# A nanobody against a phage gp6-like head-tail connector protein

The starting design was a 119-residue nanobody, modelled against a phage gp6-like head-tail connector protein from Neisseriaceae. All structures and binding effects described here were computed, not measured, and may be mistaken.

Target sequence: MKFITVEELKLWARIDEDGEPDSFFEALIEAASAVVLDHIGKPEHIGWDLKKPATMPKQVKQAVCLAAAALYADRENGNPLTPAVRAILMPLRSLPYA

Starting nanobody: QVKLQESGGGLVQPGESLTLSCAVSVRLGYGDVVGWYRQAPGKQREMVASIYTTGETDYLDSVKGRFTVSRDNTKNTVKLQMNSLKPEDTAIYYCNARLSFLFSDYDYWGQGTQVTVSS

Predicted starting complex, target first:
């Protein structure tokens, strides 16, 4: 799943012209989306129904954007769970019995 | 520029069918929703059907089983198949697109198409 578009990533990360095809950015977005979803754990606990994408909290879009930008900046050693991404996701993470 | 263009309205008899079509000028992303709303004279506008990019749908209870919303990604159109039409379905039908952006959502509306069901 890809929770943001290539256009949203490029606008946020200020990527104007880089010579990469859209499929390259789509792969980064898919990787970042998967890591963010895994980190959240249980999206239903924050009102996010994966079948109804409009229920996705805006903070998820923002976190995926930052995570994909981190992967873009360092494809070999980049960590999508940067301190900024973790800070956005902390209130969204599922806790046992919470 | 986001533009929505409805077509397919008209005058029909009870029990007949119509297909409404909405041409959407932009490609839809993950959090976007396209829907059909209707407004009868003297009443508030109400949601009739909506479709998500996953293909999941929502319907107004009174149209379930009679109306079907579908999406053709190749032609960037959303259709509403209306079967077993009743006089109470008479209204102006509007296409709506709620586009999801990083910080806000924006609603875009078509001009509407009249559906009239008479005896």
């Amino acid at each position: 799943m890809k929770f943001i578009t290539v256009e949203e990533l490029k606008l946020w990360a200020r990527i104007d012209e880089d010579g990469e095809p859209d499929s390259f950015f789509e792969a980064l977005i898919e990787a970042a989306s998967a890591v963010v979803l895994d980190h959240i754990g249980k999206p239903e606990h924050i009102g996010w129904d994966l079948k109804k994408p409009a229920t996705m909290p805006k903070q998820v879009k923002q976190a995926v954007c930052l995570a994909a930008a981190a992967l873009y900046a360092d494809r070999e050693n980049g960590n999508p769970l940067t301190p900024a991404v973790r800070a956005i996701l902390m209130p969204l993470r599922s806790l046992p019995y919470a | 520029q986001v533009k929505l263009q409805e077509s397919g309205g008209g005058l029909v008899q009870p029990g007949e069918s119509l297909t409404l079509s909405c041409a959407v000028s932009v490609r839809l992303g993950y959090g976007d929703v396209v829907g059909w709303y209707r407004q009868a004279p003297g009443k508030q506008r109400e949601m009739v059907a909506s479709i998500y990019t996953t293909g999941e749908t929502d319907y107004l209870d009174s149209v379930k089983g009679r109306f079907t919303v579908s999406r053709d990604n190749t032609k960037n159109t959303v259709k509403l198949q209306m079967n077993s039409l009743k006089p109470e379905d008479t209204a102006i039908y509007y296409c709506n697109a709620r586009l999801s952006f990083l910080f806000s959502d924006y609603d875009y509306w078509g001009q509407g198409t009249q559906v009239t069901v008479s005896s």

Numbering is sequential along each chain and follows no antibody scheme. All three binding loops touched the target. In CDR1, Tyr30 lay against target Phe3, Trp48, Pro53 and Met56, hydrogen-bonding to Trp48. In CDR2, Tyr52, Thr54 and Glu56 covered the target's Lys51–Ala54 stretch, while Asp58 formed a salt bridge with target Lys52. CDR3 met the target's helices: Ser100, Phe101 and Asp105 made polar contacts with Lys58, and Leu102 and Phe103 rested on Trp12.

Each trial made one swap in the nanobody and was compared with the best design so far.

## Trial 1: p.Gly29Lys

The CDR1 swap p.Gly29Lys was superior by the score and was kept. Glycine had made no lasting contact, whereas lysine's long side chain lay against target Thr5, probably extending the interface. Elsewhere, binder Val33 reached target Ala54 and binder Ser100 hydrogen-bonded to target Lys61, although binder Leu102 left target Trp12 and Cys65.

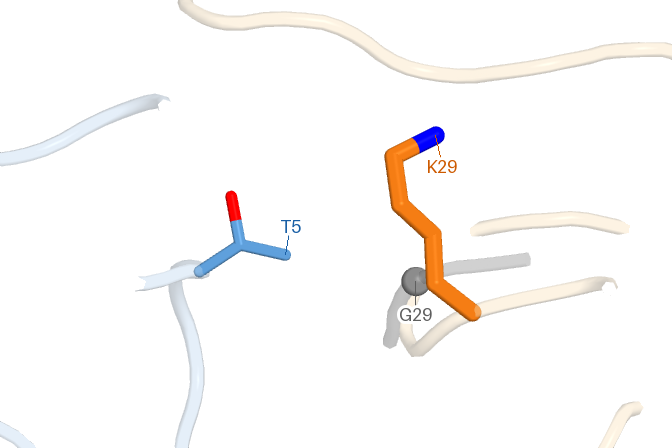
The p.Gly29Lys swap beside target Thr5, with the old side chain gray, the new one orange and target residues blue. Dashes in these pictures mark polar contacts in a single prediction; the description keeps to bonds found in a majority of the models.

## Trial 2: p.Tyr52Phe

Predicted affinity was lower with p.Tyr52Phe in CDR2. Both rings packed against target Lys52, Pro53 and Ala54, and binder Leu102 even regained target Trp12. The contacts therefore did not explain why removing the hydroxyl carried a cost.

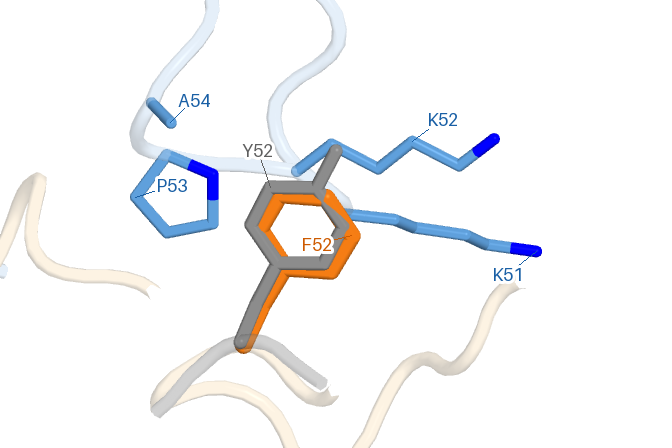
The p.Tyr52Phe swap with target Lys51, Lys52, Pro53 and Ala54.

## Trial 3: p.Phe101Arg

In CDR3, p.Phe101Arg was expected to reduce affinity sharply. Phenylalanine had by now settled against target Glu7, Glu8 and Leu11; with arginine, no reliable pose emerged. Despite the two glutamates, this site seemed to favor a nonpolar ring, which can cover both leucine and the glutamates' hydrocarbon stems.

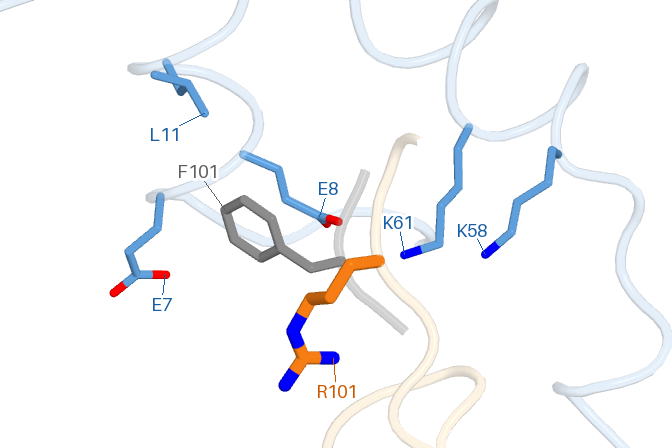
The p.Phe101Arg swap with target Glu7, Glu8, Leu11, Lys58 and Lys61.

## Trial 4: p.Tyr30Asp

The p.Tyr30Asp variant was far inferior by the score. Tyrosine had covered target Phe3, Pro53 and Met56, but the aspartate variant could not be placed with confidence. A short, charged side chain was presumably a poor substitute for a broad ring on this hydrophobic patch.

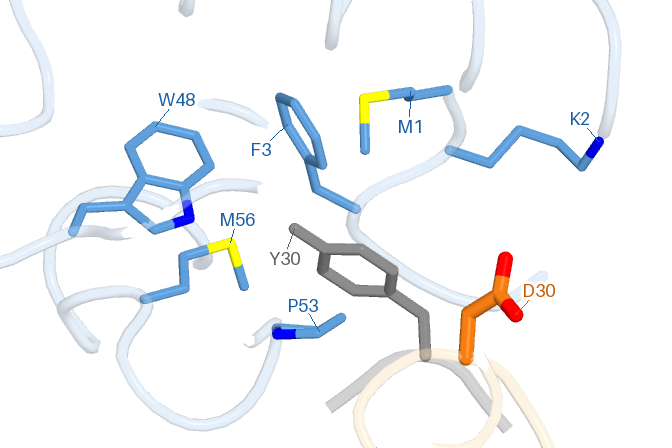
The p.Tyr30Asp variant laid onto the earlier design's pose, with target Phe3, Trp48, Pro53 and Met56.

## Trial 5: p.Ser104Asp

With p.Ser104Asp in CDR3, predicted affinity was higher, and the swap joined Lys29 in the best design so far. Serine and aspartate each only grazed target Lys58, though binder Leu102 returned to target Trp12. Longer-range attraction to the lysine may have helped, but no new direct contact at position 104 accounted for the gain.

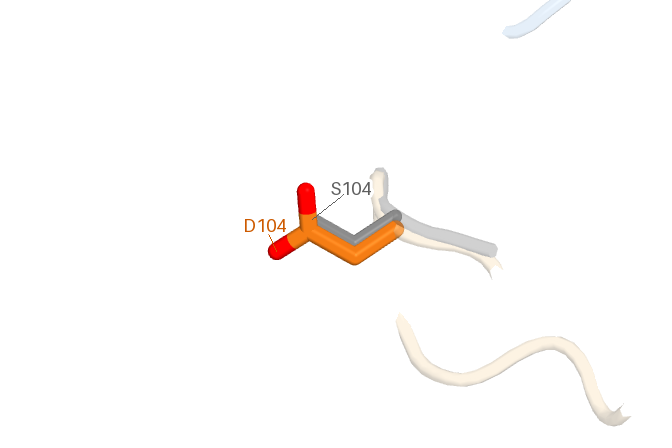
The p.Ser104Asp swap, with no target residue near enough to be drawn.

## Trial 6: p.Thr54Asn

The CDR2 swap p.Thr54Asn gave much lower predicted affinity. Asparagine preserved threonine's hydrogen bond to the backbone of target Lys51 and its contact with Pro53. However, it no longer packed against Lys51, and binder Glu56 lost target Lys52. Threonine's compact, branched shape apparently mattered beyond its hydrogen bond.

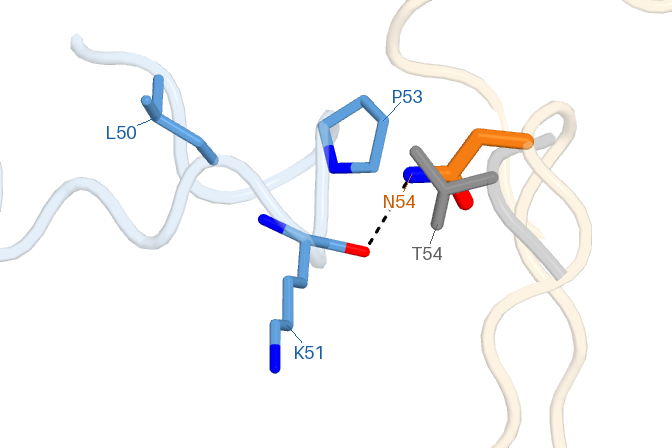
The p.Thr54Asn swap with target Leu50, Lys51 and Pro53.

## Trial 7: p.Asp58Arg

Reversing a CDR2 charge with p.Asp58Arg was expected to reduce affinity greatly. Aspartate had formed a salt bridge with target Lys52, and the arginine variant had no dependable pose. The likely cause was that two positive charges now faced each other where an ion pair had been.

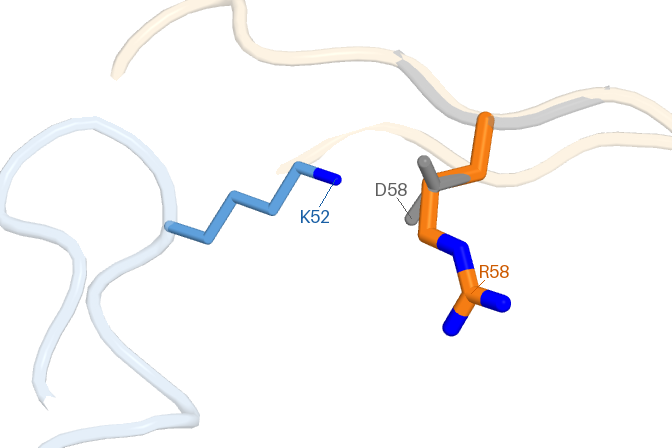
The p.Asp58Arg variant laid onto the earlier design's pose, with target Lys52.

## Trial 8: p.Glu56Asp

Predicted affinity was about unchanged by p.Glu56Asp, so glutamate stayed. The shorter acid still lay against target Lys51 and Lys52 and added a salt bridge to Lys52. That may have been worth little because binder Asp58 already paired with the same lysine.

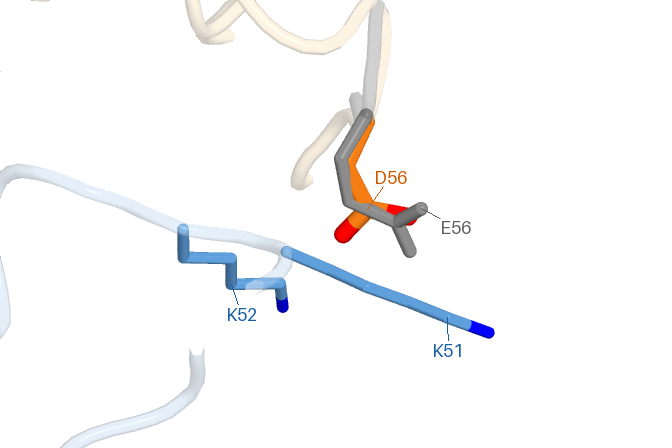
The p.Glu56Asp swap with target Lys51 and Lys52.

## Trial 9: p.Ser100Gln

The p.Ser100Gln variant was roughly level by the score and was not adopted. Glutamine hydrogen-bonded to target Lys61 just as serine had, suggesting that this CDR3 position could accommodate polar side chains of different lengths.

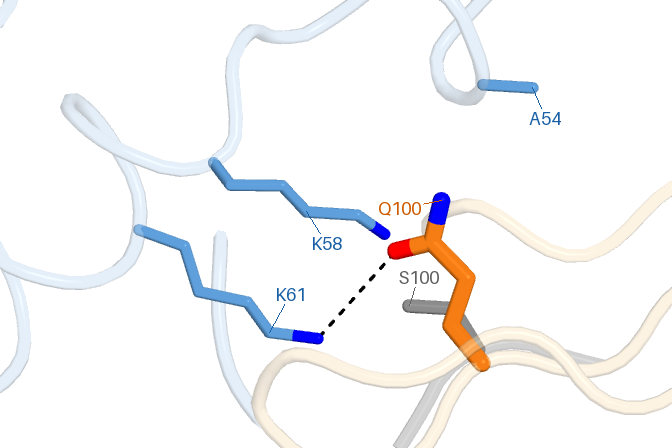
The p.Ser100Gln swap with target Ala54, Lys58 and Lys61.

## Trial 10: p.Tyr52Phe

Retested with Asp104 present, p.Tyr52Phe was again inferior by the score. The ring retained target Lys52, Pro53 and Ala54, but CDR3 contacts shifted. Binder Phe101 traded target Glu8 and Leu11 for a backbone hydrogen bond to Lys58, and target Lys61 lost its bond to binder Ser100 while gaining contact with Leu102. The hydroxyl's role remained unclear.

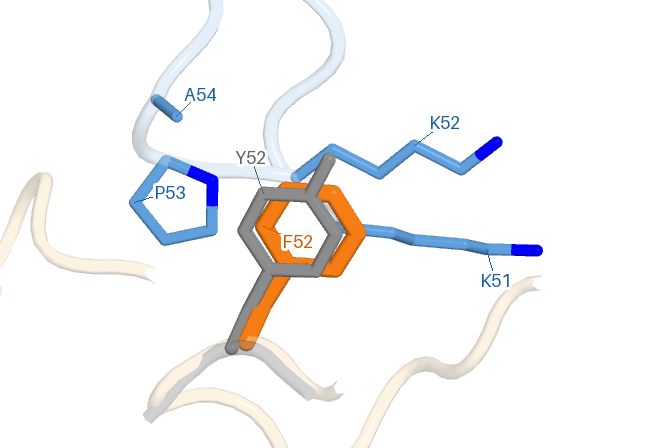
The p.Tyr52Phe swap in the Asp104 design, with target Lys51, Lys52, Pro53 and Ala54.

## Trial 11: p.Tyr30Ile

Predicted affinity fell steeply with p.Tyr30Ile. In the best design so far, tyrosine covered target Phe3, Pro53 and Met56 and hydrogen-bonded to Trp48; isoleucine yielded no trustworthy pose. Hydrophobicity alone seemed insufficient without tyrosine's reach, flat face or hydroxyl.

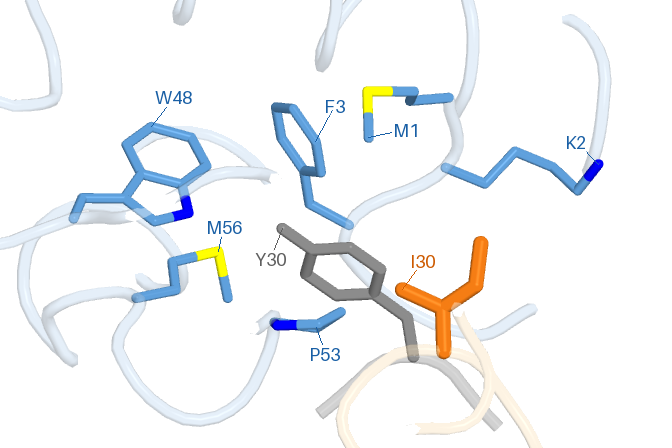
The p.Tyr30Ile variant laid onto the earlier design's pose, with target Phe3, Trp48, Pro53 and Met56.

## Trial 12: p.Tyr52Ile

The p.Tyr52Ile swap was far inferior by the score. Tyrosine had spanned target Lys52, Pro53 and Ala54, whereas the isoleucine variant's placement was uncertain. Since phenylalanine had cost less, the ring probably supplied much of the fit, as aromatic rings often do against proline.

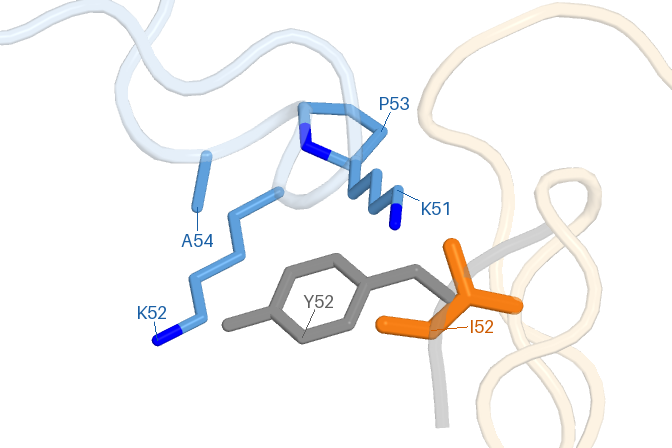
The p.Tyr52Ile swap with target Lys51, Lys52, Pro53 and Ala54.

## Trial 13: p.Tyr30Leu

A large reduction in affinity was expected from p.Tyr30Leu. Leucine still touched target Phe3 and Pro53 but lost Met56 and the hydrogen bond to Trp48. CDR3 also slipped off target Leu11, forming other contacts with Lys58, Lys61 and Cys65. Like aspartate and isoleucine, leucine appeared too short to span tyrosine's patch.

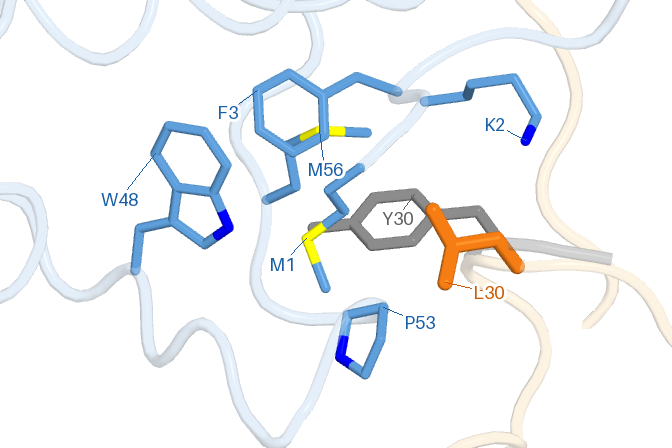
The p.Tyr30Leu swap with target Phe3, Trp48, Pro53 and Met56.

## Trial 14: p.Phe103Leu

With p.Phe103Leu, predicted affinity was much the same, and phenylalanine remained. Leucine kept the packing against target Trp12 and Gln62, giving up only Lys61. Nonpolar bulk seemed to be enough at this CDR3 position, even without a ring.

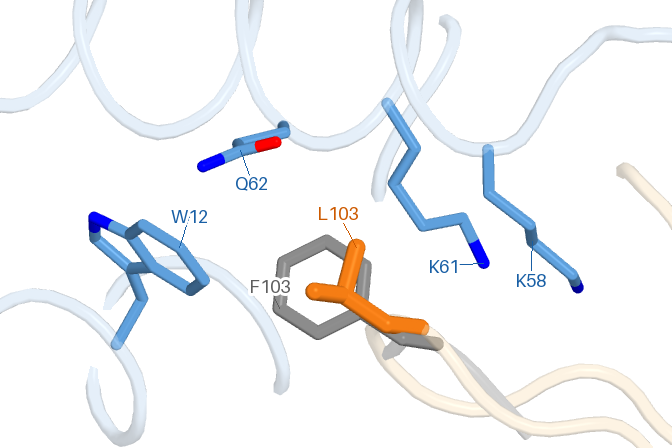
The p.Phe103Leu swap with target Trp12, Lys58, Lys61 and Gln62.

## Trial 15: p.Phe101Asn

Predicted affinity was far lower for p.Phe101Asn. Packing against target Glu7, Glu8 and Leu11 gave way to a backbone hydrogen bond with Lys58. Binder Leu102 lost target Leu11 and its backbone bonds to Glu8 and Lys61. New contacts from binder Leu102 to target Lys61 and from binder Asp104 to target Lys58 did not compensate. As with arginine, a polar side chain apparently could not anchor the loop.

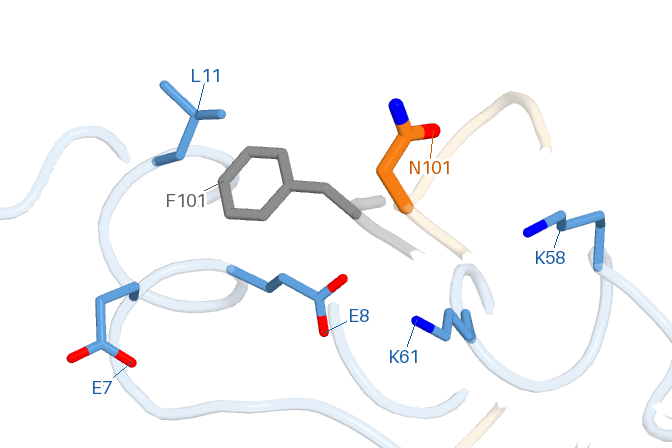
The p.Phe101Asn swap with target Glu7, Glu8, Leu11, Lys58 and Lys61.

## Trial 16: p.Gly31Asp

The CDR1 swap p.Gly31Asp was expected to enhance affinity and was kept. Glycine had only brushed target Pro53 and Ala54. Aspartate packed against Pro53 and Met56 and formed a salt bridge with target Lys61, plausibly filling a gap while complementing a nearby charge.

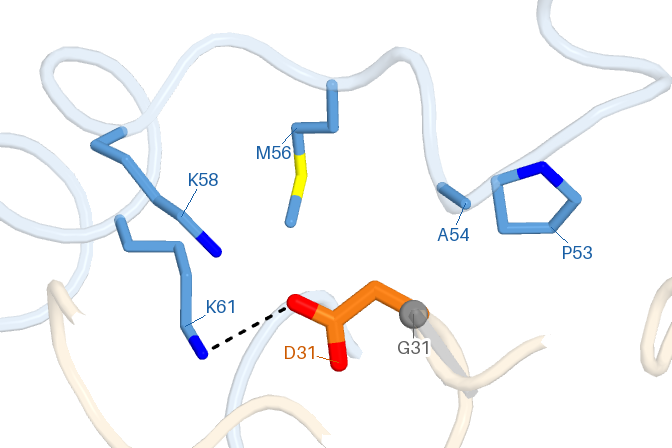
The p.Gly31Asp swap with target Pro53, Ala54, Met56, Lys58 and Lys61.

## The final design

The best design overall carried p.Gly29Lys + p.Gly31Asp + p.Ser104Asp. It was far superior to the start by the score, and its interface was modelled with confidence.

Final nanobody: QVKLQESGGGLVQPGESLTLSCAVSVRLKYDDVVGWYRQAPGKQREMVASIYTTGETDYLDSVKGRFTVSRDNTKNTVKLQMNSLKPEDTAIYYCNARLSFLFDDYDYWGQGTQVTVSS

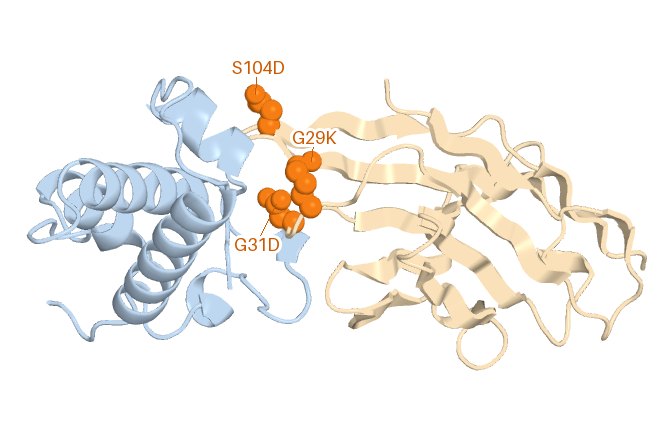
The whole final complex, target pale blue and binder pale orange, with side chains that differ from the start as orange spheres.

## What this target wants

The predictions favored three aromatic anchors on the binder: Tyr30 on target Phe3, Pro53 and Met56; Tyr52 on target Lys52–Ala54; and Phe101 on target Glu7, Glu8 and Leu11. They also favored compact Thr54 against target Lys51.

Around these, the preferred binder residues were acids facing the target's lysines: Asp58 at Lys52, Asp31 at Lys61 and, more loosely, Asp104 near Lys58, which binder Asp105 already engaged. Binder Lys29 added contact with target Thr5. There was latitude for either acid at binder position 56, serine or glutamine at 100, and phenylalanine or leucine at 103.

The predictions argued against aliphatic or acidic replacements for Tyr30, loss of Tyr52's ring or hydroxyl, polar replacements for Phe101, asparagine at 54, and a positive charge at binder position 58.